# Designing a nanobody against a Holdemania DUF1492 domain-containing protein

Target sequence: MNKPLKCREQEGVIRYLTQCYRKSCQRLKLHRFLTPEKKQEHKDQQQCDELTVALYESALEAMPETYREIIVREFLDESADGWFYNYYTKSTFYRLRQRAIHEFMDCLNV

Starting nanobody, numbered sequentially like the target: EVQLVESGGGLVQAGGSLRLSCVASGITFDSFYMAWYRQPPGNERDWVATIGTSFTSYADSVKGRFTVSRDNAKNTLYLQMNSLEPEDTATYYCWDVGTRIWGQGTLVTVSS

This is the structural model for those sequences.
């Protein structure tokens, strides 16, 4: 059994993976405008980007919806600070946030 | 570059329906994460719905009433809004994860 990463470490991993996911999405969107020669030159990058997107979205899909919403709004979208006050107290939110981070990391175990 | 333009907003009576569109240029919709947000008057922007490569997700307040979808041939993201309530009154925005670009918004007003 692997010991879970500490909370600070898990948050760092999610932030890094989210940036990778964004970059992969952007490259895949632009790939369709490349010439056939350029598409062949970048095929390894395209395959890596497709895997990155698939893994990230599979982890989001596997999560309970409440935790998915927290991951998306905390790491992926442009939600304002304090978006959660409409739904949770601060203490409840940060407990759920830590559980959501842990769940996301568990879903990535492939 | 990438541009997102929302349309389809307007005035509708409670219980009515609208379909919002978000047209994208400079991107393709294949395998991409996009979302709808809304900003009610005097409030902060709030999440409505998400569409990814293989999943959709909805805020509890709209689940069962709103449906997000896309038509890749038209580079268009849709939000079908049914059983509208006055509380759905807001400016609706689409958002693209890859470039972090927002559209300009389309206003929906639901009268009672």
């Amino acid at each position: 059994m692997n010991k879970p990463l500490k909370c600070r470490e898990q948050e760092g991993v999610i932030r890094y993976l989210t940036q990778c996911y964004r970059k992969s999405c952007q490259r895949l969107k632009l790939h369709r405008f490349l010439t056939p020669e350029k598409k062949q030159e970048h095929k390894d990058q395209q395959q890596c980007d497709e895997l990155t997107v698939a893994l990230y979205e599979s982890a989001l899909e596997a999560m309970p919806e409440t935790y998915r919403e927290i991951i998306v709004r905390e790491f992926l979208d442009e939600s304002a600070d304090g978006w959660f006050y409409n739904y949770y107290t601060k203490s409840t939110f940060y407990r759920l946030r830590q559980r959501a981070i842990h769940e996301f990391m568990d879903c990535l175990n492939v | 570059e990438v541009q997102l333009v929302e349309s389809g907003g307007g005035l509708v009576q409670a219980g009515g329906s609208l379909r919002l569109s978000c047209v994208a240029s400079g991107i393709t919709f294949d395998s991409f994460y996009m979302a709808w947000y809304r900003q009610p008057p005097g409030n902060e922007r709030d999440w409505v719905a998400t569409i990814g490569t293989s999943f959709t997700s909805y805020a509890d307040s709209v689940k069962g009433r709103f449906t997000v979808s896309r038509d890749n041939a038209k580079n268009t993201l849709y939000l079908q809004m049914n059983s509208l309530e006055p509380e759905d009154t807001a400016t609706y925005y689409c958002w693209d994860v890859g470039t972090r670009i927002w559209g300009q918004g389309t206003l929906v007003t639901v009268s009672s």

All structures and binding effects were computed rather than measured, and may be mistaken.

## Design 1

The binder received three changes: Phe32 to Leu, Ser54 to Arg and Tyr58 to Phe. On the target, Phe32 had packed against Cys25, Leu28 and Lys29, Ser54 had hydrogen-bonded to Glu61, and Tyr58 had grazed Glu65. The combination was predicted to impair binding. No reliable pose emerged to explain why, and the starting sequence remained the working design.

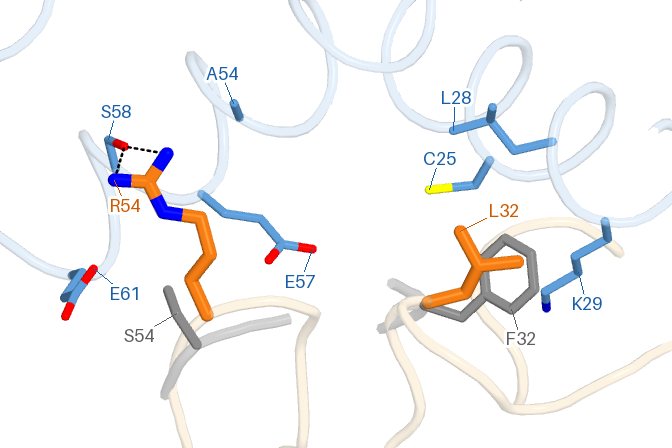
Phe32 to Leu and Ser54 to Arg (old side chains gray, new orange), with target residues including Cys25, Lys29 and Glu61 in blue. Throughout, dashed lines are the polar contacts of just the one model drawn; the text follows the consensus of the predictions, so the two can differ.

## Design 2

Val97 in CDR3, which lay against the target's Tyr21 and Leu76, was changed to Leu. This design came out behind in the prediction and was dropped. It could not be placed with confidence, leaving the cause unknown.

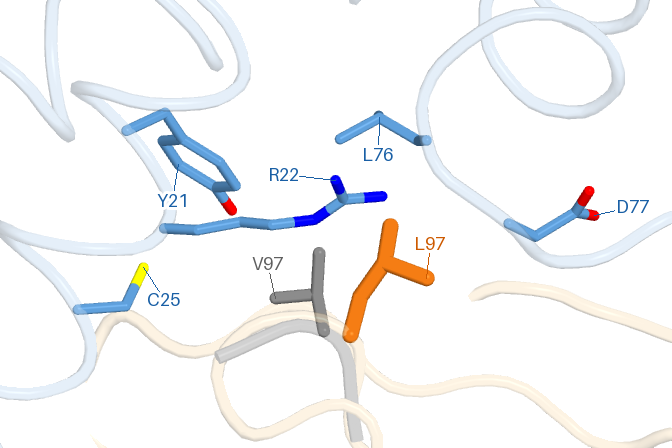
Val97 to Leu beside target Tyr21 and Leu76.

## Design 3

Phe32 to Trp enlarged the ring facing the target's Cys25, Leu28 and Lys29, while Ser57 to Arg replaced a residue brushing its Glu65 and Arg68. Predicted affinity fell, and both were discarded. Crowding or repulsion from Arg68 was conceivable, but there was no dependable pose to check.

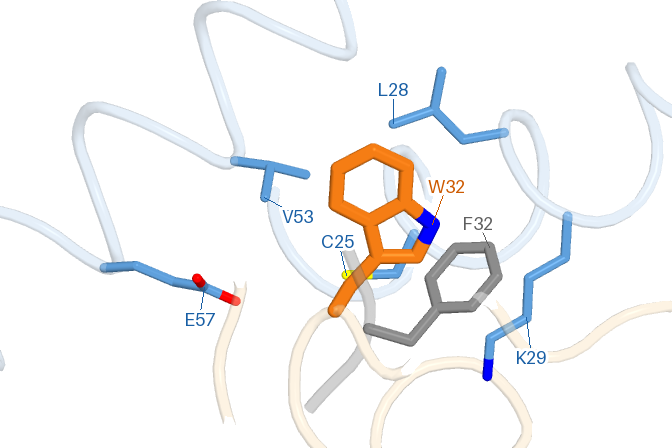
Phe32 to Trp near target Cys25, Leu28 and Lys29.

## Design 4

The next changes were Thr28 to Gly, Ser31 to Ile and Gly98 to Ala. Thr28 had rested on the target's Arg32; Ser31 only skimmed its Val53 and Glu57, and Gly98 the helix from Arg22 to Lys29. The trio came out ahead in the prediction and became the working design.

Ala98 now packed against target Cys25, Gln26 and Lys29, whereas Gly28 and Ile31 made little contact. The added methyl group plausibly filled a gap, although its contribution was not isolated.

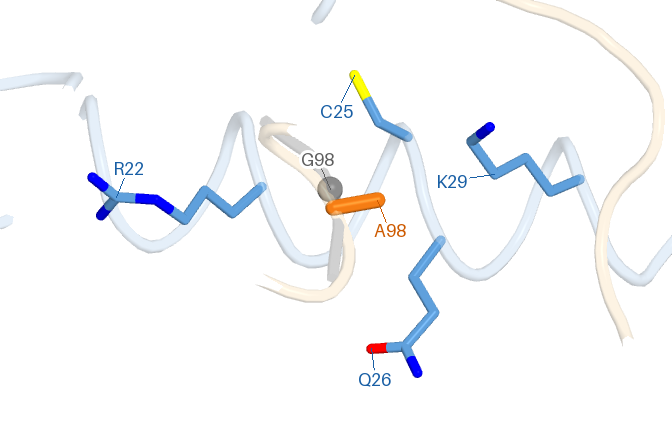
Gly98 to Ala beside target Cys25, Gln26 and Lys29.

## Design 5

Ile31 to Asn and Tyr33 to Glu made CDR1 more polar. Ile31 had grazed the target's Lys29, and Tyr33 had packed against its Tyr21 and Leu76. By the model, this design was much less likely to bind, and it was rejected. No credible pose was found, but a charge on that hydrophobic patch was a likely liability.

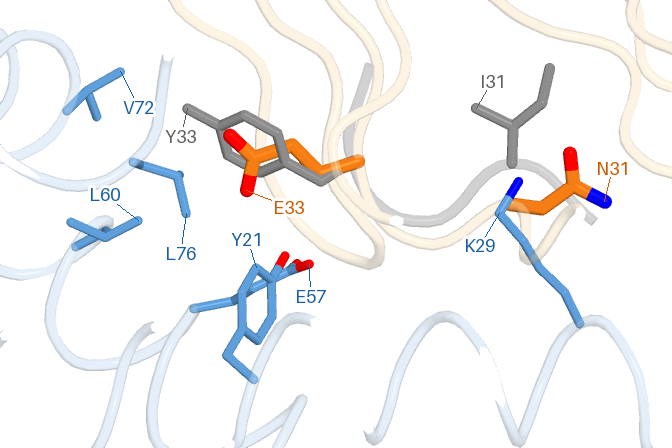
Tyr33 to Glu and Ile31 to Asn, overlaid on the earlier pose, with target Tyr21, Lys29 and Leu76.

## Design 6

Val97 to Leu was tried again, with the valine now touching the target's Arg22 and Leu76. This time it was predicted to improve binding and was kept. The longer side chain held both contacts and also reached target Tyr21. The contrast with design 2 suggested that its value depended on the surrounding loops.

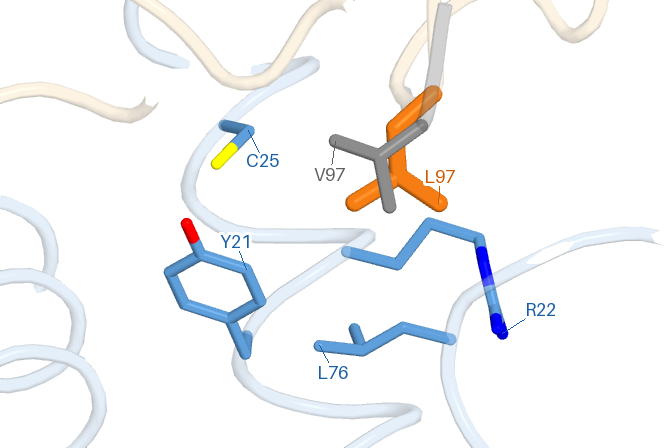
Val97 to Leu among target Tyr21, Arg22 and Leu76.

## Design 7

Tyr33, still against the target's Tyr21 and Leu76, was changed to Leu. Predicted affinity rose, and the change entered the working design. Leu33 packed against target Tyr21 and Cys25, while the binder's Phe29, Asp30 and Phe32 gained contacts with target Lys29. The smaller hydrophobic residue may have let CDR1 settle closer, outweighing some packing lost at Leu97.

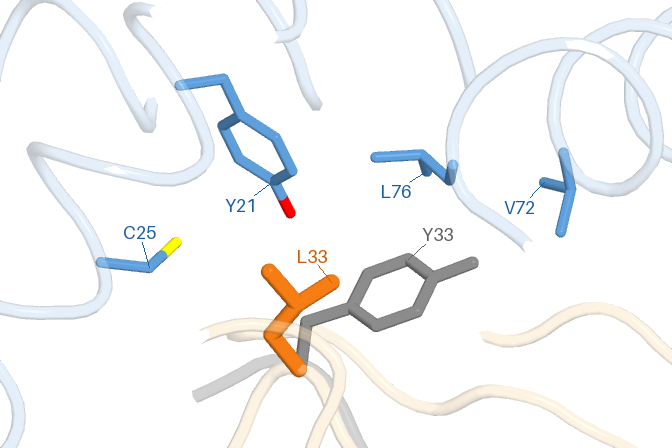
Tyr33 to Leu near target Tyr21, Cys25 and Leu76.

## Design 8

Leu33 to Ile moved the branch point of the side chain touching target Tyr21 and Cys25. The design came out far behind in the prediction, so Leu stayed. Ile33 touched Tyr21 but lost Cys25, and CDR1's newly gained contacts with target Lys29 disappeared. Branching next to the backbone apparently fitted poorly: hydrophobicity alone was not enough.

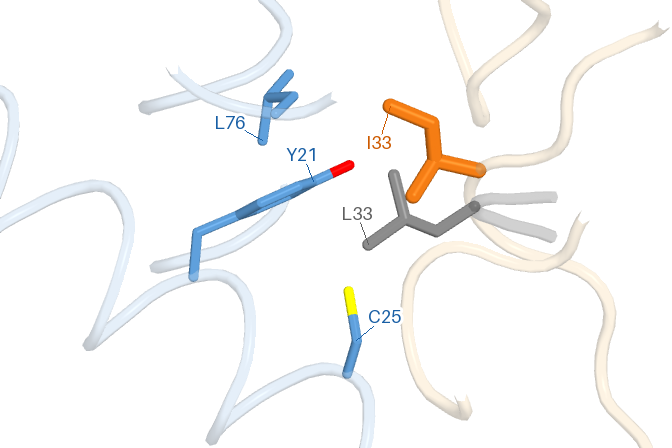
Leu33 to Ile with target Tyr21, Cys25 and Leu76.

## Design 9

Phe29 to Ser and Phe32 to Ile removed two rings from CDR1. Both had lain against the target's Lys29, and Phe32 also against Cys25 and Leu28. The pair was predicted to improve binding and was carried forward.

Ser29 hydrogen-bonded to target Arg32, Ile32 still packed against Cys25 and Lys29, and the binder's Gly28 backbone bonded to Lys29. A less bulky loop may have followed the helix better, though neither change was tested alone.

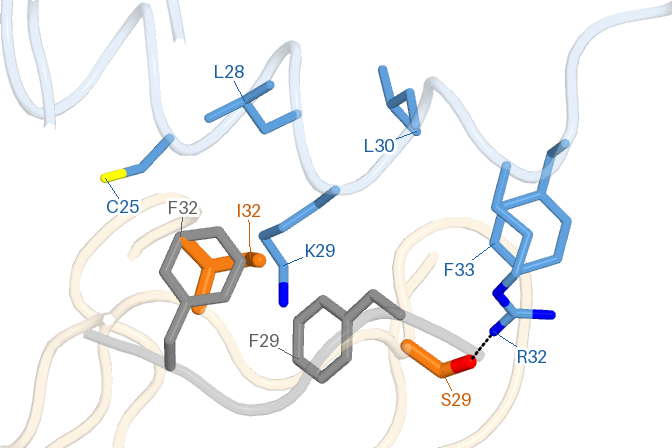
Phe32 to Ile and Phe29 to Ser along target Cys25, Lys29 and Arg32.

## Design 10

Gly28 to Asn, Leu97 to Ile and Ala98 to Gly were combined. On the target, Gly28 had hydrogen-bonded to Lys29, Leu97 had touched Leu76 and Asp77, and Ala98 had packed against Cys25 and Gln26, with a backbone bond to the latter. Predicted affinity fell sharply, and none was kept. Asn28 preserved its bond and reached target Leu30, but positions 97 and 98 nearly lost contact, implicating a loosened CDR3.

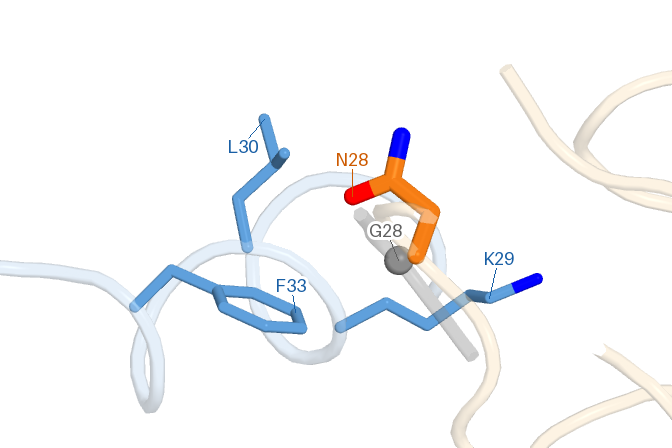
Gly28 to Asn near target Lys29, Leu30 and Phe33.

## Design 11

Ile27 to Thr and Ser29 to Thr accompanied Ala98 to Gly. The old residues had engaged the target's Phe33, Arg32 and Cys25/Gln26, respectively. By the model, binding became much less likely, and the working design stood. All three contacts faded, so the cost could have been spread along the helix.

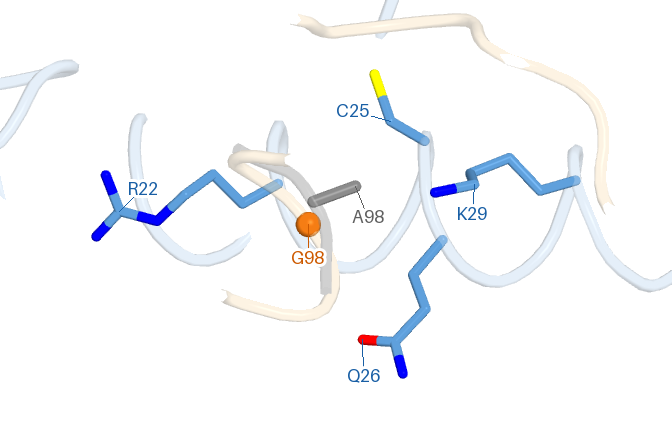
Ala98 to Gly opposite target Cys25 and Gln26.

## Design 12

Leu33 to Asp was paired with Gly52 to Phe. Leu33 had packed against target Tyr21, Cys25 and Leu76, while Gly52 only brushed Tyr21 and Glu57. The pair came out behind in the prediction and was dropped. Phe52 gained packing with target Glu57, Leu60 and Leu76, and Asp33 hydrogen-bonded to Tyr21. However, Asp33 also sat near Glu57, and repulsion between the two acids may have outweighed those gains.

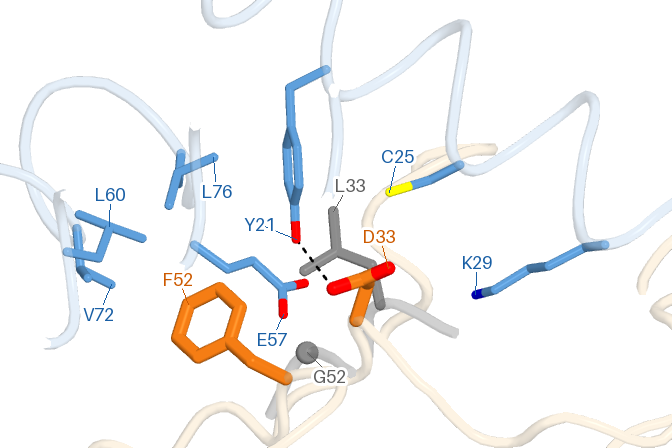
Leu33 to Asp and Gly52 to Phe with target Tyr21, Glu57, Leu60 and Leu76.

## Design 13

Leu33 to His, Leu97 to Ile and Thr99 to Asn came next. Leu33 had covered the target's Tyr21, Cys25 and Leu76, Leu97 its Leu76 and Asp77, and Thr99 its Lys29. These changes were predicted to impair binding greatly and were discarded.

His33 and Asn99 formed hydrogen bonds to target Glu57 and Gln26, respectively. These probably could not offset position 33's lost hydrophobic packing and the contacts lost at binder positions 27 to 29.

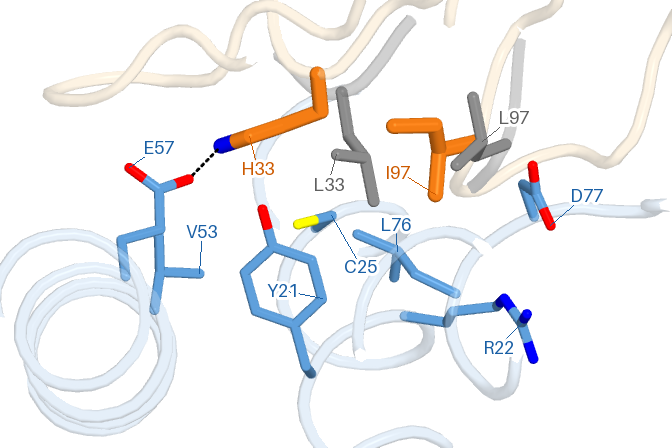
Leu33 to His and Leu97 to Ile near target Tyr21, Cys25, Glu57 and Leu76.

## Design 14

Gly26 to Ala and Ala35 to Leu enlarged residues that grazed the target's Phe33 and Asp77, respectively. Predicted affinity dropped steeply, and both were rejected. Neither gained contact, while the binder's Tyr37 lost its hydrogen bond and packing with Asp77. Leu35 may have crowded that neighboring interaction.

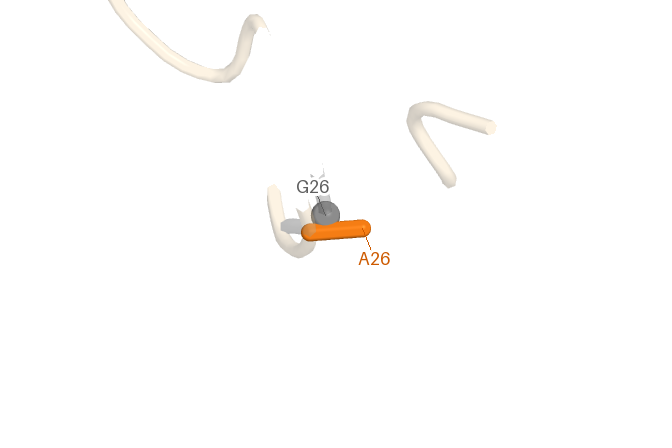
Gly26 to Ala, with no target residue close enough to show.

## Design 15

Thr99, resting against the target's Lys29, was changed to Gln. Predicted affinity stayed about level, so Thr remained. Gln99 made the same contact, suggesting that either polar side chain served.

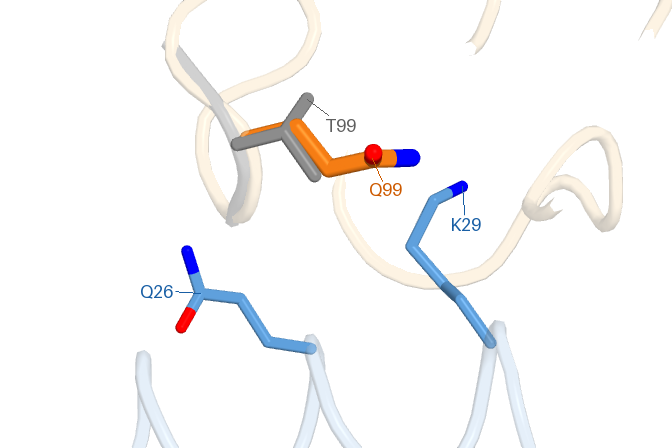
Thr99 to Gln near target Gln26 and Lys29.

## Design 16

Ser57 to Gly and Leu97 to Gly removed side chains that touched the target's Arg68 and its Leu76 and Asp77, respectively. The result was more likely to bind, by the model, and became the working design.

Gly57 made little contact, but Gly97's backbone hydrogen-bonded to target Arg22. The binder's Ile32, Tyr37 and Asp60 also gained contacts with target Leu28, Glu78 and Glu69, respectively. Closer seating may have repaid the lost packing, though the two changes were not separated.

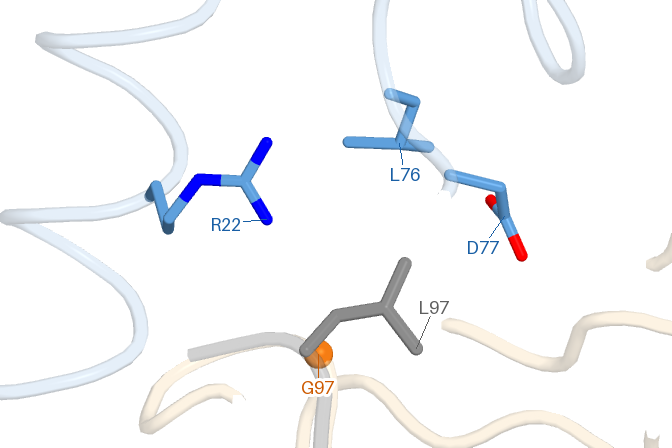
Leu97 to Gly with target Arg22, Leu76 and Asp77.

## Design 17

Gly28 to Gln and Asp96 to Gln altered two partners of the target's Lys29: Gly28 supplied a backbone hydrogen bond, and Asp96 a salt bridge. This design came out far behind in the prediction and was set aside. Losing the charge pair was a plausible cause, but no trustworthy pose supported that reading.

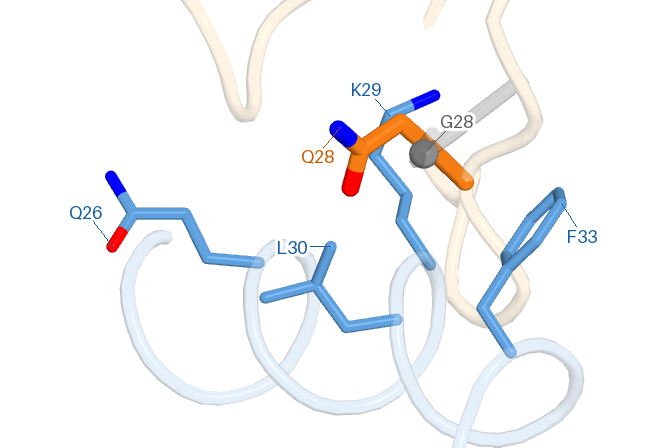
Gly28 to Gln, overlaid on the earlier pose, near target Lys29 and Phe33.

## Design 18

Ile31 to Thr was combined with Ala98 to Gly. Ile31 had no lasting target contact, whereas Ala98 packed against the target's Cys25, Gln26 and Lys29. The pair was predicted to impair binding severely and was not kept. The pose was uncertain, but all three designs restoring Gly98 had now fared much worse, pointing toward the methyl group without isolating it.

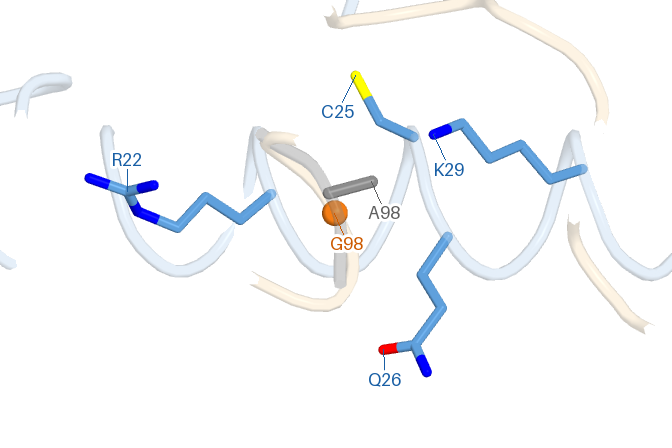
Ala98 to Gly beside target Cys25, Gln26 and Lys29.

## What the predictions favored

Design 16 was the best overall, far ahead of the start in predicted binding and with a confidently modelled interface. It carried Gly28, Ser29, Ile31, Ile32, Leu33, Gly57, Gly97 and Ala98.

Final sequence: EVQLVESGGGLVQAGGSLRLSCVASGIGSDIILMAWYRQPPGNERDWVATIGTSFTGYADSVKGRFTVSRDNAKNTLYLQMNSLEPEDTATYYCWDGATRIWGQGTLVTVSS

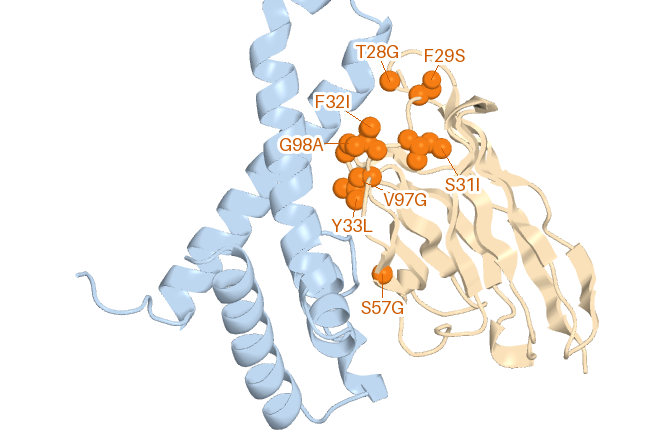
The final complex, with the target pale blue, the binder pale orange and side chains differing from the start as orange spheres.

The predictions favored compact loops against the target helix spanning Tyr21 to Phe33. The clearest preference was for binder Leu33 on the target's Tyr21, Cys25 and Leu76. Better designs also had hydrophobic Ile32 and small Ala98 near target Cys25 and Lys29, and polar Ser29 toward Arg32. Position 97 depended on context, contributing through Leu packing or a Gly backbone bond.

Unchanged binder residues carried much of the remaining interface. Asp30, Asp96, Asp46, Lys63 and Arg100 paired with the target's oppositely charged Arg32, Lys29, Arg73, Glu65 and Glu78, respectively. Binder Tyr37, Trp47 and Thr50 hydrogen-bonded to target Asp77, Thr53 and Ser54 bonded to Glu57, and Phe55 packed against Leu60 and Leu76.

The predictions disfavored Ile at binder position 33. With less certainty, because these changes came in groups, they also argued against acidic residues or His there, Gly at 98, extra bulk at 35 and removing the charge at 96.